# A nanobody at the helix and strand of an IPExxxVDY family protein

A cysteine sits at the center of this site, midway along a strand that carries two tyrosines and runs beside a helix. The target is an IPExxxVDY family protein from a Flavobacteriaceae bacterium, possibly a single domain of it, and the binder is a 120-residue nanobody. Nothing was measured in the laboratory: structures and effects alike came from computational prediction.

Target sequence: MSQIVSLNVPKHIISHSETDDFGEIIAIHCSLEPFDLAFKINSLLGIRLIRSNHDISFKKSEERYMAYSFEPDLNGPLIYLYSNSFIKSHVIKDSGLLFDHQTTEMFLIPELKQADFIIKYVDEKKTVDSFIKSLSLLKEIYSCYRVKKTKIKSKQNLIL

Starting nanobody: QVQLQESGGGLVQPGGSLRLSCAASGSGFRVDEAGWYRQTPGNQRELVATIESDGTTNYADSLKGRFTISRENAENTVYLQMNSLKPEDTAIYYCKYLTTDEDGHLGAYWGQGTQVTVSS

Folding the sequences together gives this model.
């Protein structure tokens, strides 16, 4: 990296680039597709979650997880929305006379495999409870709650 | 995790009564607020009533006097008594809980809904 400050510095002077201070993590149980959920959250809260240019992926893995971010230039929380599951289908070639399909489900945060989505919420003003109350107004969100960060060993997977 | 189960819905004649219940199961939480909401097809979900941990109740203005929200001393079940039911009360009724867990973390949970139909 030729520019020492390109990832972590003054443009996000608040703790935006400090990954060990992840803010708060919210689990969401919701049957919407990621794009639909992001649009409904934007409409509800008047924010602009924008799909990341790149899905979250890992070396030597087919996993892909959609991510959306809201990073206002001034005052306001940093909000990241992640899909938590990836489903891989493959054909079982030697299963006899029929094509059989097998699915494997993988998770961005395996410790929260029951959650359909994860939100990372970073705010100096500690507004996360107000945010959760607002999310709960969406009928498509069956539940949403903060999770204890010490129970999530995979939280480094929430890269953005 | 908190799981909610509504019950008590069904078909009733105009002028009749129904009592909905919503039981919360799970451990390691307290209930800060519970409430009932309803939804008809094509419309947004609307508030019916809420009850806070201190017993404070709030009702939608149009329903005041006909519906009563209450809770059991056990604190994990809330009720909606619906009297003088009208065809306009036909909807899916959902309970919602706001909780605080043992770490002080807020959670919000919806039930799956129970159908109420008021028809002659």
């Amino acid at each position: 990296m030729s520019q020492i400050v390109s990832l972590n510095v003054p443009k996000h002077i608040i703790s935006h680039s400090e990954t060990d201070d992840f803010g708060e993590i919210i689990a969401i149980h919701c049957s919407l597709e990621p794009f639909d959920l992001a649009f409904k959250i934007n409409s509800l809260l008047g924010i602009r979650l924008i799909r990341s240019n790149h899905d979250i992926s890992f070396k030597k893995s087919e996993e892909r997880y959609m991510a959306y971010s809201f990073e206002p230039d001034l005052n306001g929380p940093l909000i990241y929305l992640y899909s938590n599951s990836f489903i891989k289908s493959h054909v079982i070639k030697d299963s006899g006379l029929l094509f059989d399909h097998q699915t494997t489900e993988m998770f961005l945060i395996p410790e929260l495999k029951q959650a359909d989505f994860i939100i990372k919420y970073v705010d100096e003003k500690k507004t996360v409870d107000s945010f959760i109350k607002s999310l709960s107004l969406l009928k498509e969100i069956y539940s949403c709650y903060r999770v204890k960060k010490t129970k999530i060993k995979s939280k480094q997977n929430l890269i953005l | 995790q908190v799981q909610l189960q509504e019950s008590g819905g069904g078909l009733v004649q105009p002028g009749g009564s129904l009592r909905l219940s919503c039981a919360a199961s799970g451990s390691g939480f307290r209930v800060d607020e519970a409430g009932w909401y309803r939804q008809t097809p094509g419309n947004q979900r609307e508030l019916v009533a809420t009850i806070e941990s201190d017993g404070t109740t709030n009702y939608a203005d149009s329903l005041k006097g006909r519906f009563t929200i209450s809770r059991e001393n056990a604190e994990n079940t809330v009720y909606l008594q619906m009297n003088s039911l009208k065809p306009e009360d036909t909807a899916i009724y959902y309970c919602k809980y706001l909780t605080t867990d043992e770490d002080g973390h807020l959670g919000a949970y919806w039930g799956q809904g129970t159908q109420v139909t008021v028809s002659s």

Residues are numbered sequentially along each chain, not by an antibody scheme. In the starting model, binder L106, A108 and W110 formed backbone hydrogen bonds with the target strand at R146, C144 and Y142. Binder K96, L98 and L106 faced the target helix, and D103 and H105 met the loop beyond the strand. All changes fell in the nanobody's CDR3 loop. Each candidate was compared with the parent, the best design up to that point, and its changes were kept only if it became the new parent.

## CDR3 along the target strand

D103Y + L106V sharply decreased predicted affinity, and no reliable complex could be modelled. Binder D103 had formed a salt bridge with target K148, while L106 had rested on D129, I132 and K133 of the helix. Tyrosine removes the charge and valine shortens the reach, so either could have been responsible.

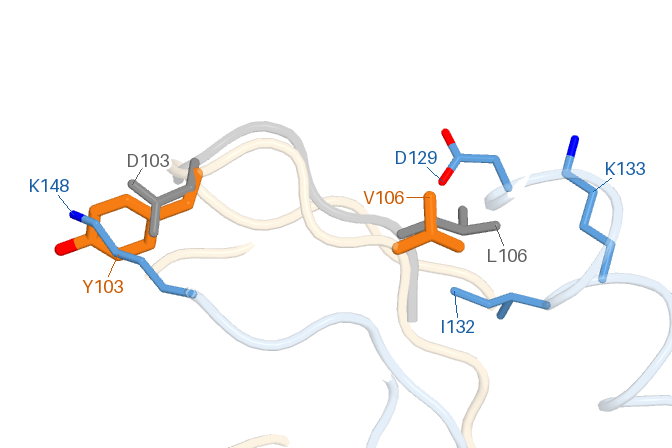
D103Y + L106V laid onto the parent's pose near target D129, I132, K133 and K148, with old side chains gray, new ones orange and target residues blue. Each close-up shows one of several predicted models, with close polar atoms joined by dashes; the text follows the consensus of the predictions, so the two can differ.

G107P + Y109G was predicted to be severely damaging and left the binding mode uncertain. Binder G107 had only grazed target C144 and Y145, whereas Y109 had lain against S143 and Y145. Glycine gives up that aromatic surface, and proline may have distorted the backbone that pairs with the strand.

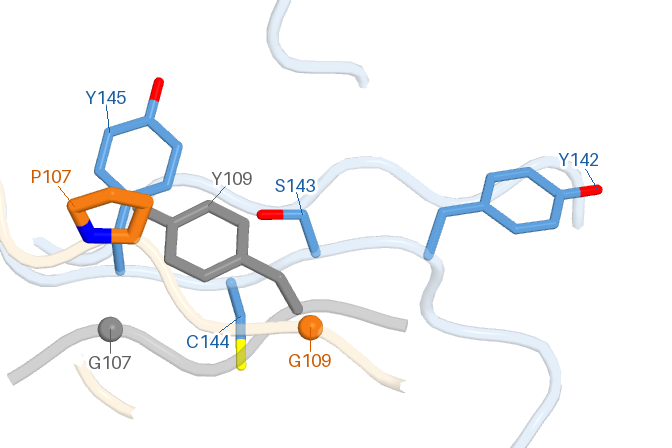
G107P + Y109G beside target Y142, S143, C144 and Y145.

With A108L + Y109Q, predicted binding was much weaker, again without a dependable model. Binder A108 had held target C144 through its backbone, a bond that leucine could in principle keep. Added bulk there, or loss of the ring at 109, might explain the result.

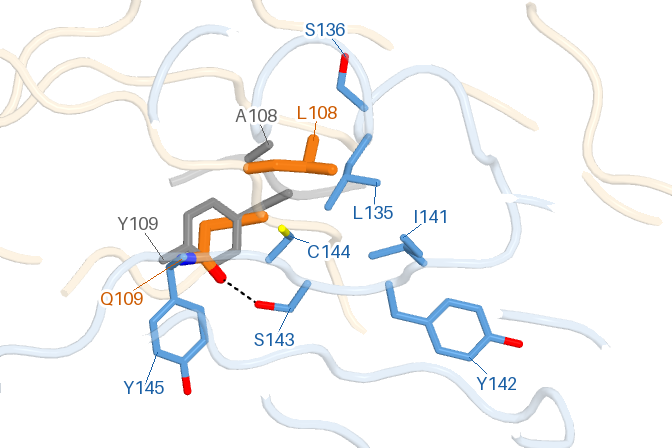
A108L + Y109Q near target L135, S136 and the stretch from I141 to Y145.

L98F + Y109W greatly increased predicted affinity and became the parent. The partners were unchanged: binder F98 lay on target K133, and W109 on S143 and Y145. Binder K96 also gained a hydrogen bond to the backbone of target S136. Larger aromatic faces probably covered the same surfaces more fully, although this candidate could not divide the credit between them.

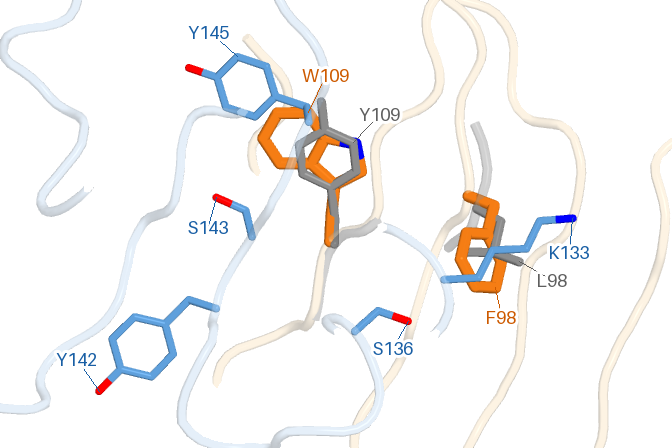
L98F + Y109W with target K133, S136, S143 and Y145.

## Between the helix and the strand

H105N + L106I was predicted to be tolerated, with essentially no change, and the parent was retained. Binder N105 hydrogen-bonded to target R146 but lost the histidine's contact with K148. I106 kept the backbone bond and still touched target D129 and I132, though no longer K133. Binder G104 added a backbone hydrogen bond to R146, so gains and losses may have cancelled.

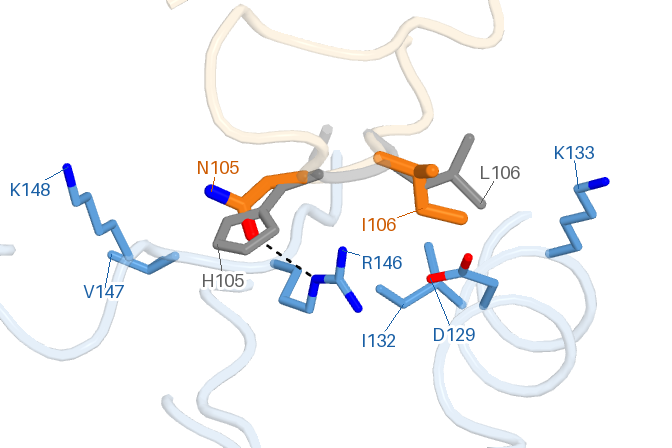
H105N + L106I among target D129, I132, K133, R146 and K148.

Predicted affinity fell steeply with H105T + W109Y, which yielded no trustworthy complex. Binder H105 had lain along target R146 and K148, and W109 across S143 and Y145. Both replacements are smaller, and either may have left too little surface in contact.

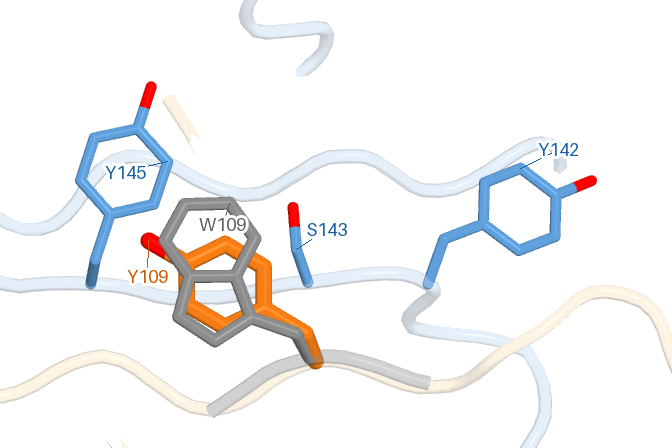
W109Y beside target Y142, S143 and Y145.

K96H + A108H made predicted binding far weaker. Binder H108 kept its backbone bond to target C144, touched I132, L135 and S136, and hydrogen-bonded to the helix backbone. H96, however, scarcely reached target S136, to which the lysine had been hydrogen-bonded. The new contacts apparently did not offset that loss, or themselves crowded the helix.

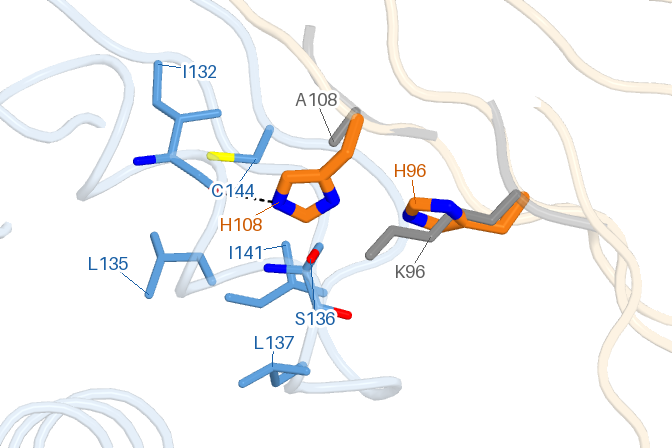
K96H + A108H near target I132, L135, S136 and C144.

L106D alone was predicted to be highly damaging, and no convincing pose remained. The binder's leucine had covered target I132 and adjoining parts of D129 and K133. Aspartate would put a charge against a hydrophobic side chain and beside another acid, which suggests that this position needed a nonpolar residue.

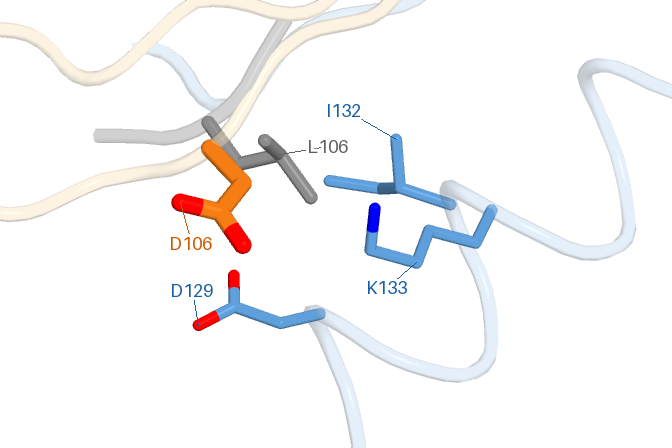
L106D facing target D129, I132 and K133.

F98R + L106R also caused a large decrease in predicted affinity, with no reliable structure. Binder F98 and L106 had both leaned on target K133. Arginines would replace that hydrophobic cover with positive charge next to a lysine, and any attraction to target D129 seemingly failed to compensate.

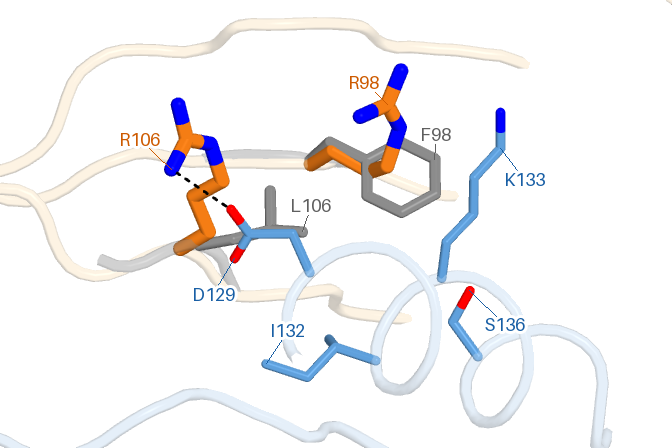
F98R + L106R near target D129, I132, K133 and S136.

For L106H + A108W, predicted binding was weaker. Binder W108 spread across target I132, L135, S136, I141, S143 and C144, but H106 touched only D129 and lost the backbone bond to R146. Binder R45, K96 and F98 also lost their packing against target K139, S136 and K133, respectively. The tryptophan may have wedged the surfaces apart, although histidine could equally have been a poor substitute for leucine.

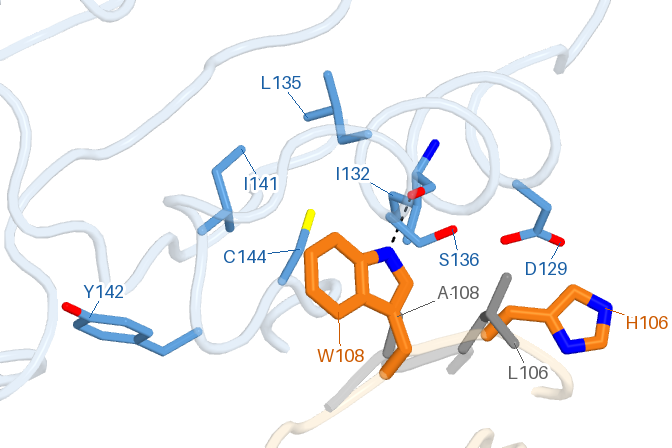
L106H + A108W among target D129, I132, L135, S136, I141 and C144.

## The basic loop and the helix face

E102K + H105Q was predicted to be advantageous and became the parent. Binder Q105 hydrogen-bonded to target R146 and lay along R146, V147 and K148, while D103 gained a salt bridge to target K151. Neither residue at binder position 102 touched the target consistently. The contacts pointed toward glutamine, but an indirect effect of the charge reversal could not be excluded.

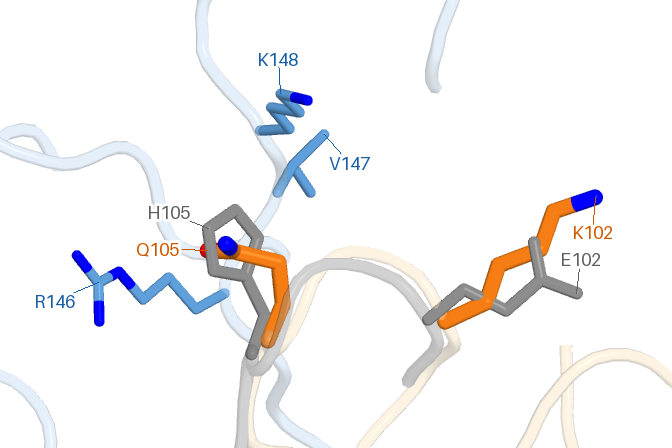
E102K + H105Q near target R146, V147 and K148.

K96Y greatly decreased predicted affinity, leaving no credible pose. The binder's lysine had hydrogen-bonded to both the side chain and the backbone of target S136. A rigid ring probably could not reproduce the reach of that flexible, amine-tipped chain.

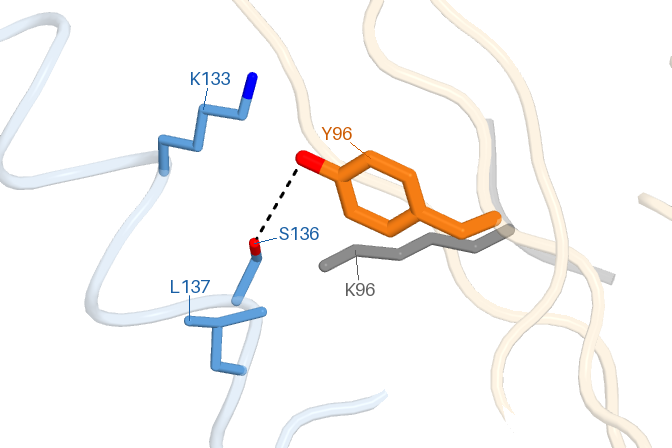
K96Y beside target K133, S136 and L137.

Predicted binding was far weaker with D103M, for which the complex could not be modelled reliably. Binder D103 had formed salt bridges with target K148 and K151. Methionine can pack against lysine but cannot pair with its charge, so the acid appeared important, consistent with the earlier candidate carrying D103Y.

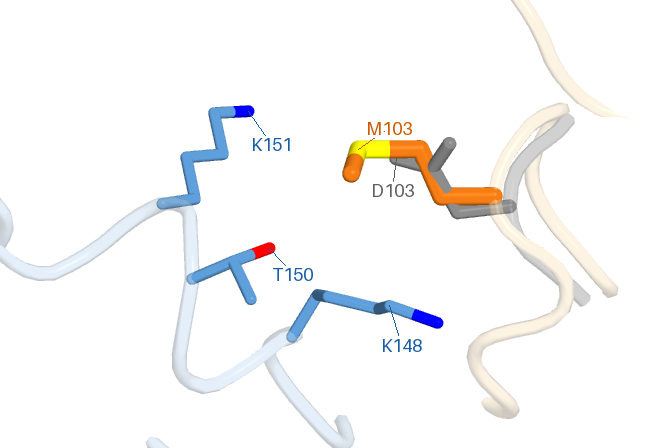
D103M near target K148, T150 and K151.

F98W was predicted to be strongly damaging and gave no dependable binding mode. Binder F98 had rested on target K133. Because tryptophan is also aromatic, its greater size or different shape was the likely problem against the helix.

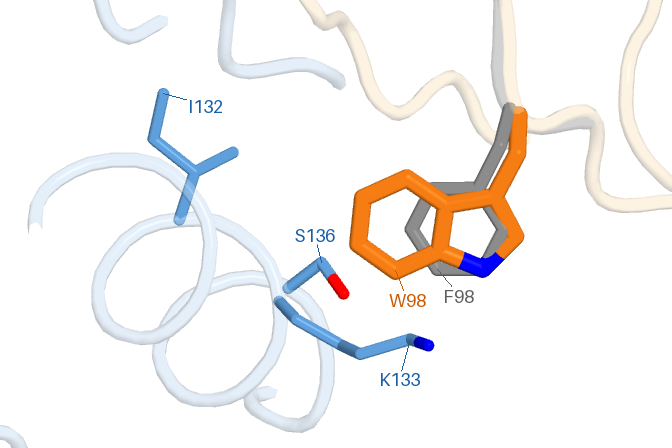
F98W against target I132, K133 and S136.

## The end of the strand and its surroundings

Q105Y increased predicted affinity and became the parent. Binder Y105 kept the packing on target R146, V147 and K148, although glutamine's hydrogen bond to R146 disappeared, as did the salt bridge from binder D103 to target K151. A broad ring lying along arginine and lysine side chains was apparently worth more than those polar contacts.

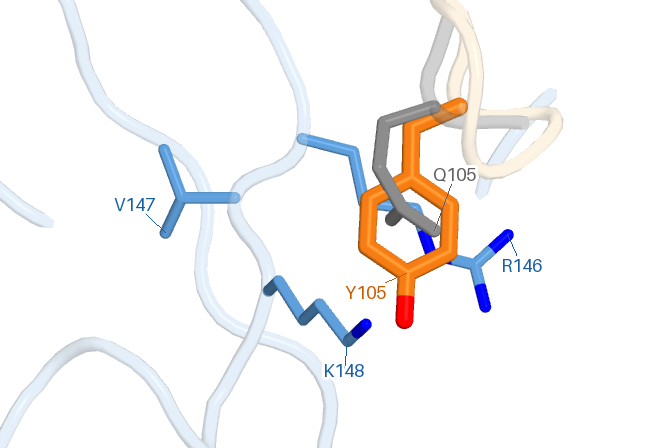
Q105Y along target R146, V147 and K148.

K96Y, made on this parent, was again predicted to be severely damaging. A complex was modelled this time, and binder Y96 made no lasting contact with the target. This supported the inference that the lysine's hydrogen bonds to target S136 mattered.

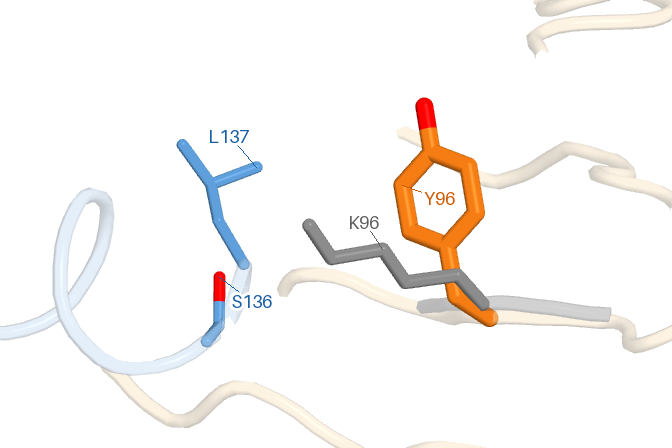
K96Y near target S136 and L137.

Y105Q + W109Y led to much weaker predicted binding. Binder Q105 regained its hydrogen bond to target R146, D103 again paired with K151, and Y109 still touched S143 and Y145. The candidate differed from the previous parent only at 109, yet fell further behind than that design had. This implied that tryptophan was better there, though the similar contacts did not show why.

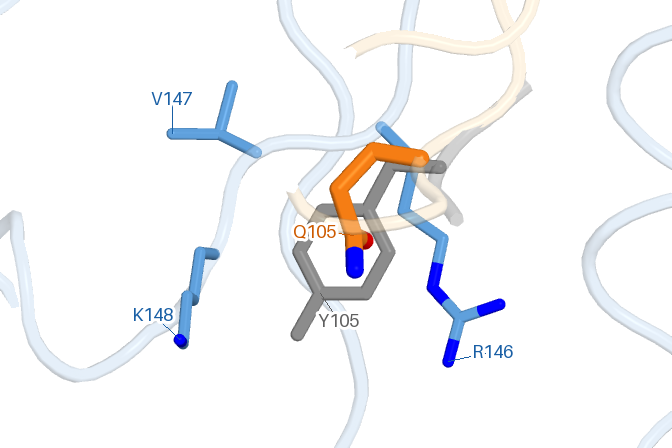
Y105Q beside target R146, V147 and K148.

Predicted affinity decreased with Y105K + G107L, and the nanobody adopted a different pose. Binder K105 formed a salt bridge with target E63, and L107 lay on target M106, away from the original site. Repulsion from target R146 and K148, or crowding where glycine had skimmed C144 and Y145, may have disfavored the earlier arrangement.

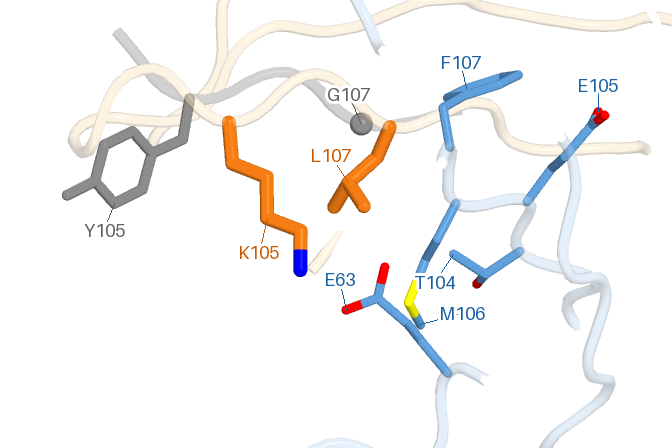
Y105K + G107L near target E63 and M106, with the parent laid onto the new pose.

## The interface as a whole

The best design was the Q105Y candidate, which differed from the start by L98F + E102K + H105Y + Y109W. Its predicted binding was far stronger than that of the starting nanobody, and its interface was modelled with confidence.

Final nanobody: QVQLQESGGGLVQPGGSLRLSCAASGSGFRVDEAGWYRQTPGNQRELVATIESDGTTNYADSLKGRFTISRENAENTVYLQMNSLKPEDTAIYYCKYFTTDKDGYLGAWWGQGTQVTVSS

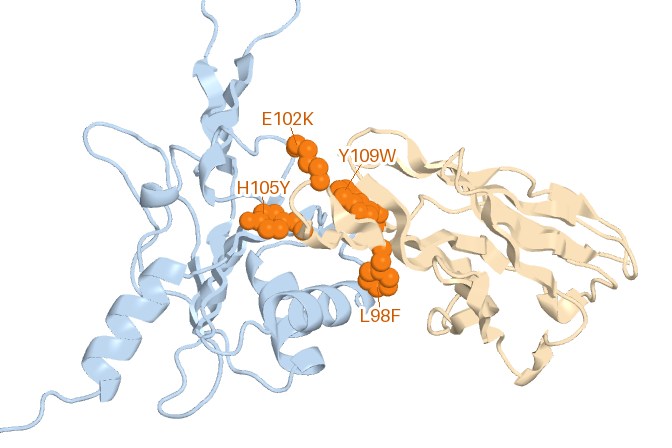
The final complex, with the target pale blue, the binder pale orange and side chains that differ from the start as orange spheres.

The predictions favored a binder whose backbone pairs with target Y142, C144 and R146 through positions 110, 108 and 106. Along that strand they favored aromatic cover: tryptophan at 109 over target S143 and Y145, and tyrosine at 105 over R146, V147 and K148. Against the helix they favored leucine, or possibly isoleucine, at 106 on target I132, phenylalanine at 98 on K133, and lysine at 96 to hydrogen-bond with S136. Aspartate at 103 supplied the countercharge to target K148. Binder K102 had no demonstrated benefit of its own and lay near the like charge of target K151.

The predictions argued against charge at 106, tryptophan at 98, a smaller residue at 109, and loss of either K96 or D103. Enlarging G107 or A108 also accompanied weaker predicted binding, but always alongside another change, so keeping these residues small is a more tentative preference.